Q: The target is a putative Activator of Hsp90 ATPase 1 family protein from Rhizobium, possibly one domain of it: MNSDQLHTLVPSEIRMVRVFAATPEVIFKAWTDPEIMVEWMGPKGFRCVPDKLELRVGGAHRACLISPDGENHWVAGRYLEIDPPSRLRFTHHWEQSDGGISPETIVTVDLVALGGSTEMTFHQGPFSSEASRDGHTGGWQQTFERLALLLERQIEKDR

The starting minibinder is: MKIDLSKLSKEEIKALFKKAARRFRDIYGFPPPDETAIKIAEAIVEVFAEEDGLDREKLLEKFKKLLE

The two are predicted to dock like this:
């Protein structure tokens, strides 16, 4: 197999479906308000420090996710689609030590009302390797658990 | 470079974790999640133990304590 074929291996994608106990408007705001993002964005033990959130098509997003060991991990990209409260699409990459970026993916978040709850469909891809897809899957699973807990606390507080 | 882990402080071991997390991200294109911290510790052990002949199990126990 030549080098071109090794680089054209079929990429893997993430697709997750979760139900959250909140309206699409609340969840969309959690994805797009930096004051809310600090409370849930990132795997367990990470601290999110937003840098940019220019909520318009072509606008930049950038945040630092600080791991428990204290290392800074910068995530960034640009918004491709903003259709509140039902859809958000953006590019997604990690900044690297040499000034480059990780292979870029596209995140798509779709939100559908289910009575007082929301079905969120999360998609990300294409990934350049199964290792990258699997690592991002684990990170998002933990991140979405944090979002679920945040939304449940807000419901209890409101009632 | 030879590392004597029995002489490292807690702060020096944390610095090794930061370096490993940075190298992991630069190689794999995503930061290691907290649930994979043991995988990072194993990667450090593999690299340094192979080069320095370190006791792999002893090193892993030190890293587990840092992760508490």
């Amino acid at each position: 197999m030549n080098s071109d074929q090794l680089h054209t291996l079929v990429p893997s994608e993430i697709r997750m479906v979760r139900v959250f106990a909140a309206t699409p408007e609340v969840i969309f705001k959690a994805w797009t308000d930096p004051e809310i993002m600090v409370e849930w964005m990132g795997p367990k033990g990470f601290r999110c420090v937003p840098d940019k959130l220019e909520l318009r098509v072509g606008g930049a997003h950038r945040a630092c996710l600080i791991s428990p060991d204290g290392e800074n991990h910068w995530v960034a990209g640009r918004y491709l689609e903003i259709d509140p409260p039902s859809r958000l699409r953006f590019t997604h990459h990690w900044e690297q030590s040499d000034g480059g970026i990780s292979p870029e993916t596209i995140v798509t978040v779709d939100l559908v009302a289910l009575g007082g709850s929301t079905e969120m469909t999360f998609h990300q891809g294409p990934f350049s390797s199964e290792a990258s897809r699997d690592g991002h899957t684990g990170g998002w699973q933990q991140t979405f658990e944090r979002l679920a807990l945040l939304l449940e606390r807000q419901i209890e507080k409101d009632r | 470079m030879k590392i004597d882990l029995s002489k490292l402080s807690k702060e020096e071991i944390k610095a090794l974790f930061k370096k490993a997390a940075r190298r992991f991200r630069d190689i794999y294109g995503f930061p290691p999640p907290d649930e994979t911290a043991i995988k990072i510790a194993e990667a450090i052990v593999e690299v340094f133990a192979e080069e320095d002949g370190l006791d792999r199990e002893k090193l892993l126990e030190k890293f587990k304590k840092l992760l508490e």

Where do they meet?

A: The binder's first helix lies along target Asp69 to His73 and Glu95 to Ser97. The following loop meets target Phe46, Trp94 and the helix around His136. All structures and binding effects here are computed estimates, needing experimental confirmation.

Q: What comes of aspartate in place of binder Ser6 and tyrosine in place of Phe30?

A: Predicted binding is about the same, so the start remains the working design. Position 6 makes no steady contact. Tyr30, in the loop, keeps phenylalanine's packing against target Ser132, Gly135 and His136, though not Ala131.

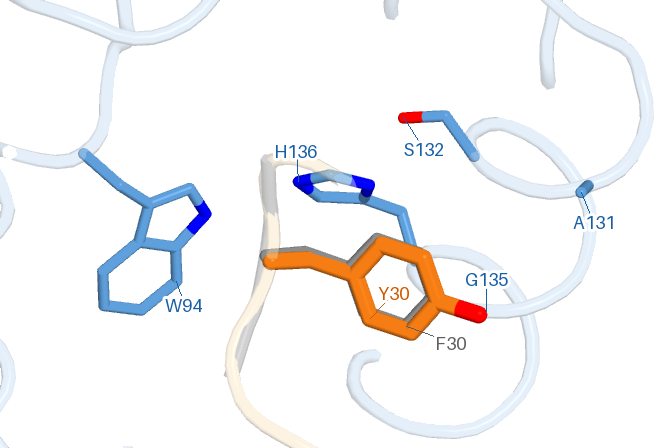
Tyrosine replacing Phe30 near target Ser132 and His136, with the old side chain gray, the new orange and target residues blue. Here and below, any dashes link polar atoms that lie close in one sampled model; the discussion ignores those that don't recur across predictions.

Q: And lysine in place of Arg22, leucine in place of Phe30 and alanine in place of Pro33?

A: This candidate underperforms in silico. No reliable docked arrangement emerges. Arg22's salt bridge to target Glu71 or Phe30's ring may be missed, but the replacements cannot be judged separately.

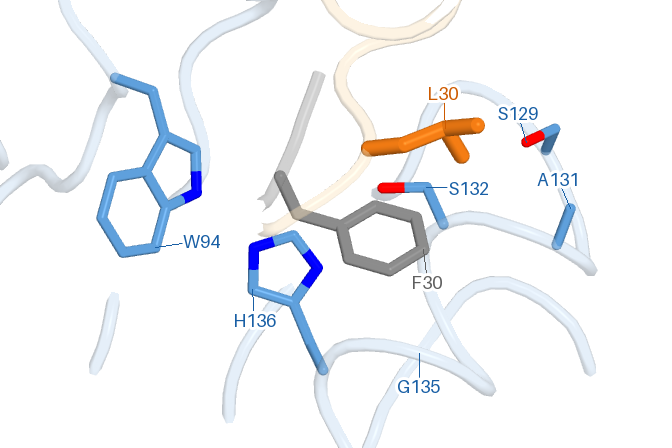
Leucine replacing Phe30 near target Ser132, Gly135 and His136.

Q: Glutamine in place of Ala21, in the first helix?

A: It is predicted to bind worse. Alanine only grazes target Asp69 and His73, and with glutamine the binder's placement becomes uncertain. A longer side chain may not fit.

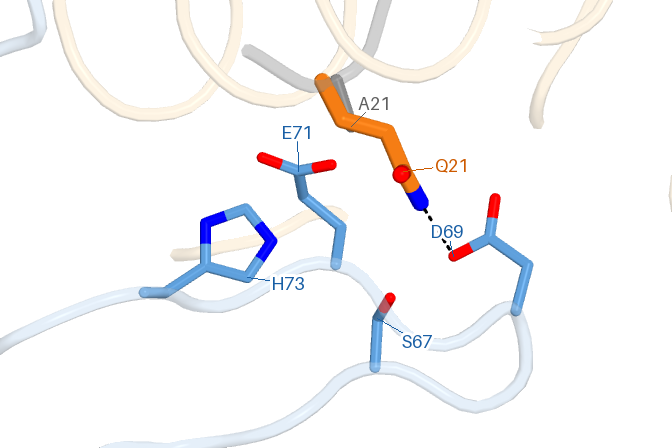
Glutamine replacing Ala21 near target Asp69, Glu71 and His73.

Q: What about lysine in place of Asp26?

A: That underperforms in silico. Asp26 hydrogen-bonds with target Gln96 and Ser97, whereas the lysine candidate has no dependable model of the complex. Lysine cannot accept hydrogen bonds as a carboxylate does, which may explain it.

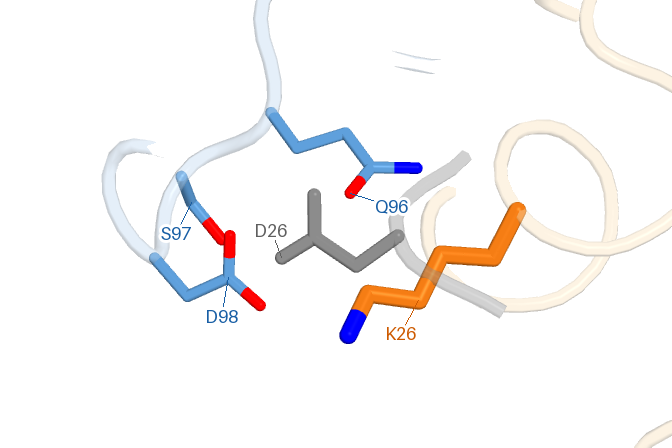
Lysine replacing Asp26 near target Gln96, Ser97 and Asp98.

Q: Glutamate in place of Lys18?

A: The candidate is predicted to bind worse. Lys18 rests against target Asp69, Gly70 and Glu71, an acidic stretch likely to repel glutamate. The new binding geometry is unresolved.

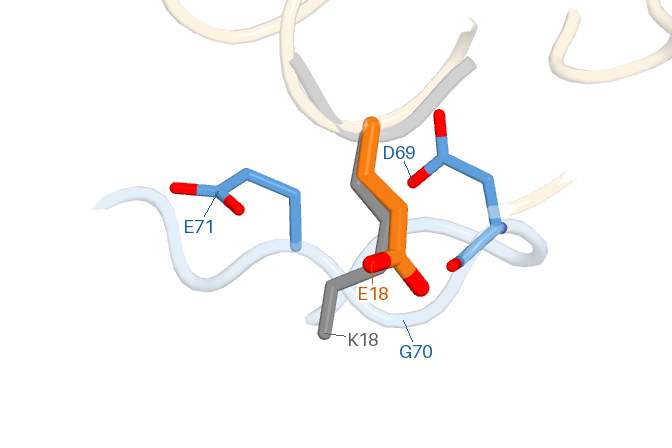
Glutamate replacing Lys18 near target Asp69, Gly70 and Glu71.

Q: How about isoleucine in place of Leu5, tyrosine in place of Phe30 and leucine in place of Pro33?

A: This outperforms the start in silico and becomes the working design. Position 5 has no steady contact, and Tyr30 packs as in the earlier candidate. Where proline brushed target Phe46, Leu33 settles against target Pro43, Gly138 and Gly139. Glycines leave room for a nonpolar side chain, a plausible source of the gain, although leucine's effect is not isolated.

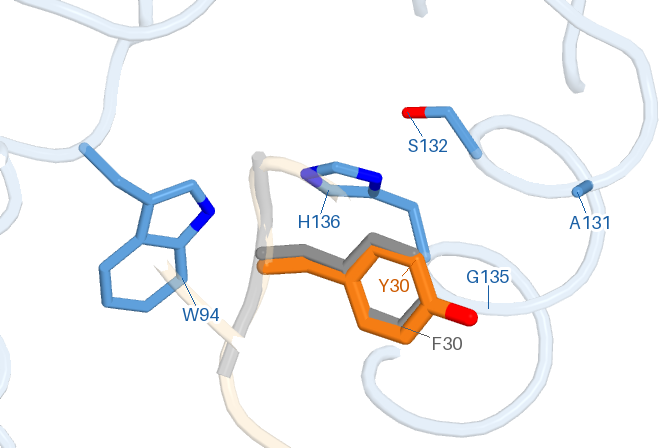
Tyrosine replacing Phe30 beside target Ser132, Gly135 and His136.

Q: Leucine in place of Arg25?

A: It is predicted to bind far worse. Arg25 forms a salt bridge with target Glu71 and hydrogen bonds to His73, Ser97 and the backbones of Asn72 and Glu95. Leucine's side chain can supply none of these, and no convincing complex appears.

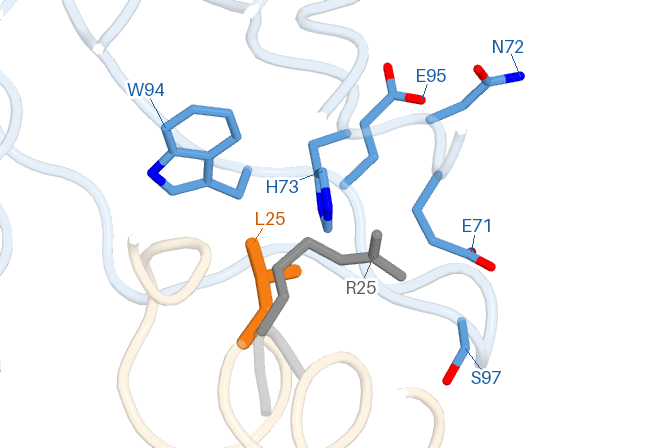
Leucine replacing Arg25 among target Glu71, His73, Glu95 and Ser97.

Q: Histidine in place of Tyr28, with phenylalanine in place of Tyr30?

A: The two designs perform alike in silico, so neither replacement is kept. Either residue at 28 just skims target Ser132. Phe30 regains target Ala131, while binder Lys14 loses target Asp69.

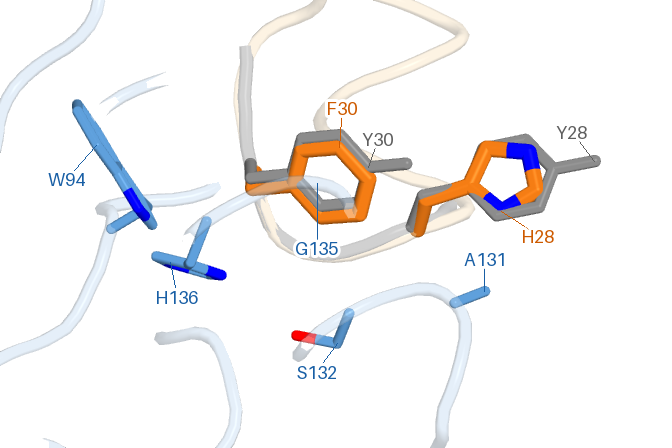
Phenylalanine replacing Tyr30 and histidine replacing Tyr28 near target Ser132 and His136.

Q: Tryptophan in place of Tyr30?

A: Predicted binding hardly changes, and tyrosine stays. Tryptophan covers the same target helix, adding Ala131, which suggests that this surface accepts various aromatic rings without rewarding size.

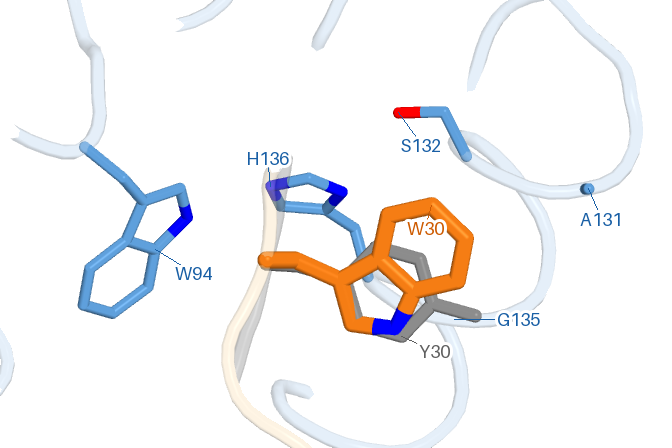
Tryptophan replacing Tyr30 near target Ala131, Ser132, Gly135 and His136.

Q: Methionine in place of Ala37, in the second helix?

A: This is predicted to bind better and is carried forward. Alanine has no steady target contact, methionine merely brushes target Asp69, and binder Phe17 stops packing there. These contacts do not explain the gain.

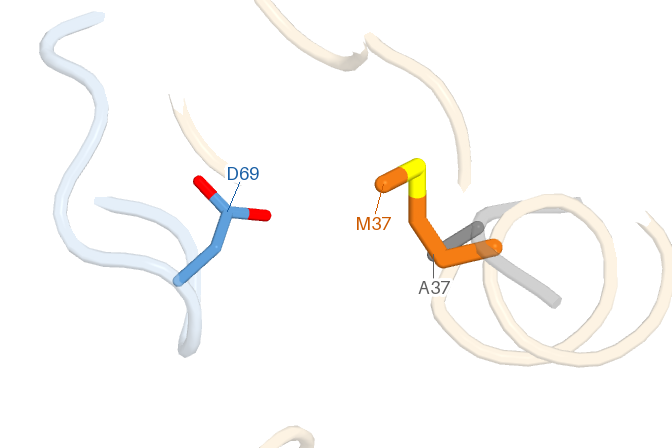
Methionine replacing Ala37 near target Asp69.

Q: Arginine in place of Lys14, histidine in place of Pro31 and serine in place of Leu33?

A: The candidate underperforms by a wide margin in silico. Its position on the target is uncertain. In the working design, Lys14 meets target Asp69, Pro31 nestles against target Phe46, His73 and Trp94, and Leu33 covers the glycine patch. More polar loop residues probably suit those surfaces poorly, but no single replacement can be blamed.

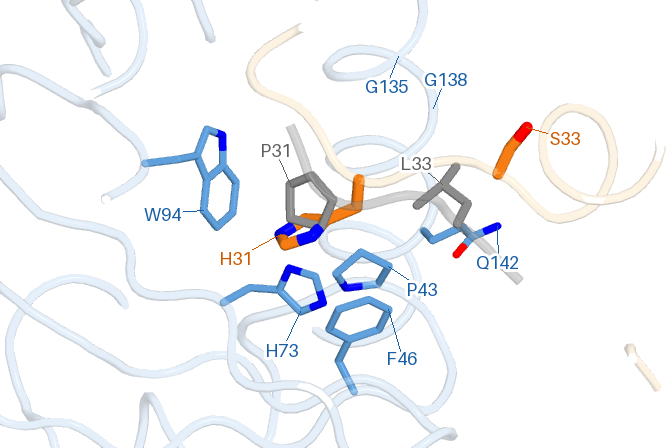
Histidine replacing Pro31 and serine replacing Leu33 near target Pro43, Phe46, His73 and Trp94.

Q: Glutamate in place of Ile38?

A: It performs about equally in silico and is not kept. Neither side chain at this second-helix position steadily touches the target.

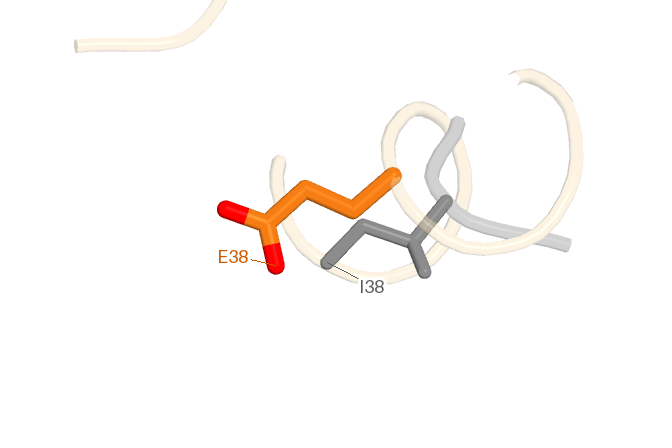
Glutamate replacing Ile38, with no target residue close enough to draw.

Q: Leucine in place of Phe17 and glutamate in place of binder Ala43?

A: The pair outperforms the working design in silico, and both are adopted. Leu17 grazes target Asp69 as phenylalanine does, and Glu43 makes no steady contact. Binder Asp34 gains a hydrogen bond to target Gln142, so the benefit may be indirect, from either replacement or both.

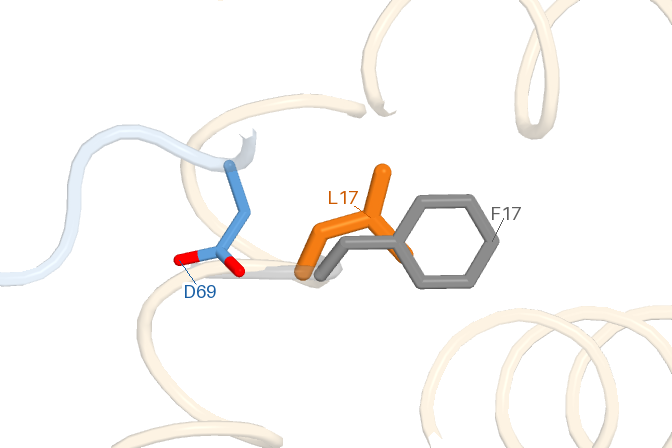
Leucine replacing Phe17 near target Asp69.

Q: What does glutamine in place of Ala21 do in this working design?

A: It is predicted to bind far worse. Glutamine keeps alanine's packing on target Glu71 and adds hydrogen bonds to target Ser67, Asp69 and His73, while binder Glu35 gains one to target Gln142. However, binder Arg25 loses its Glu71 salt bridge and His73 packing. The new bonds apparently cannot repay disturbing the arginine.

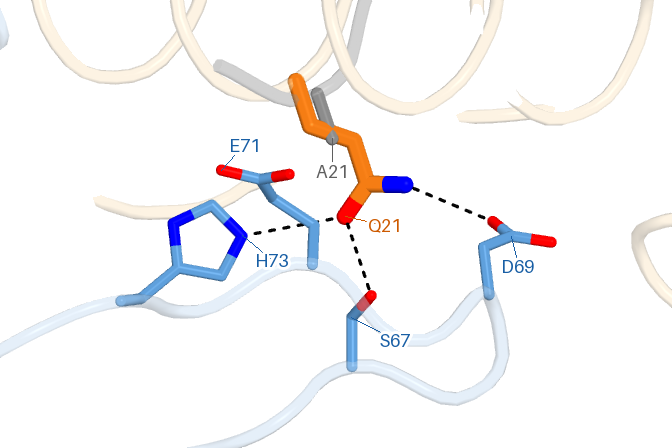
Glutamine replacing Ala21 among target Ser67, Asp69, Glu71 and His73.

Q: Serine in place of Arg22, asparagine in place of Asp26 and arginine in place of Leu67?

A: Together they underperform in silico. Ser22 touches target Glu71 without arginine's salt bridge. Asn26 keeps the hydrogen bonds to target Ser97 but loses the backbone bond to Gln96. Arg67, in the third helix, turns packing on target Asp69 into a salt bridge, while binder Asp34 lets go of target Gln142. The losses seem to outweigh the gains, though their shares are unknown.

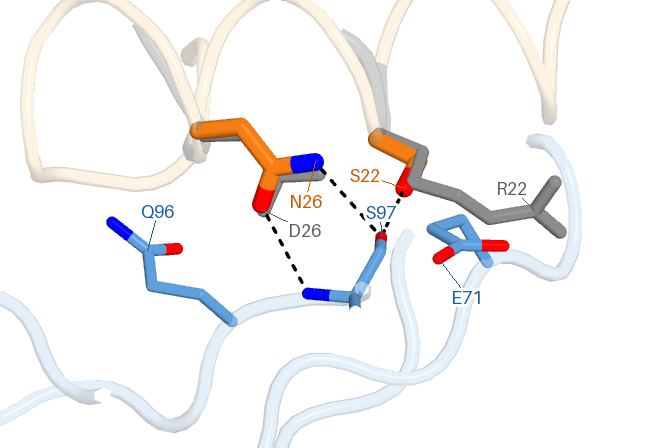
Asparagine replacing Asp26 and serine replacing Arg22 near target Glu71, Gln96 and Ser97.

Q: And leucine in place of Arg25, in the present background?

A: This candidate is predicted to bind worse. Leucine packs against target His73 and Trp94, but arginine's salt bridge and hydrogen bonds vanish. Nonpolar contact appears a poor substitute for that network.

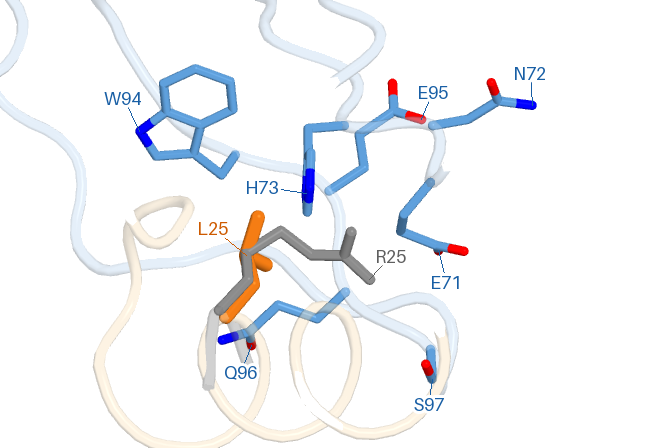
Leucine replacing Arg25 near target Glu71, His73, Trp94 and Ser97.

Q: Which design comes out best?

A: The one carrying Ile5, Leu17, Tyr30, Leu33, Met37 and Glu43. It is predicted to bind far better than the start, with a confidently modelled interface.

Its sequence is: MKIDISKLSKEEIKALLKKAARRFRDIYGYPPLDETMIKIAEEIVEVFAEEDGLDREKLLEKFKKLLE

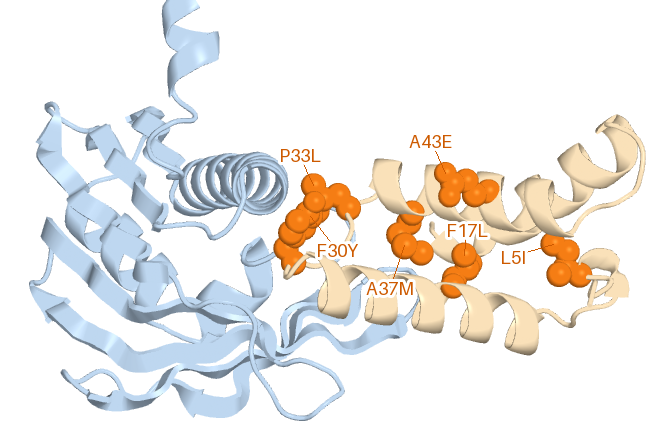
The final complex, with the target pale blue, the binder pale orange and side chains differing from the start as orange spheres.

Q: What does this target want from a binder?

A: The predictions favor arginine at binder position 25, linking target Glu71 with the surrounding polar groups, and a small alanine at 21 beside it. They favor lysine at 18 against the acidic stretch and aspartate at 26 against target Gln96 and Ser97. Arg22, pairing with target Glu71, also looks useful, though it only changes alongside other residues.

In the binder's loop, they favor an aromatic ring at 30 against the target helix and, on less direct evidence, proline at 31 against target Phe46 and Trp94 and leucine at 33 over the glycines. Met37 and the Leu17 and Glu43 pair help computed binding for less clear reasons.

They argue against negative charge at 18, positive charge at 26, polar residues at 31 and 33 combined, and trading Arg25's network for nonpolar packing or for new hydrogen bonds next door.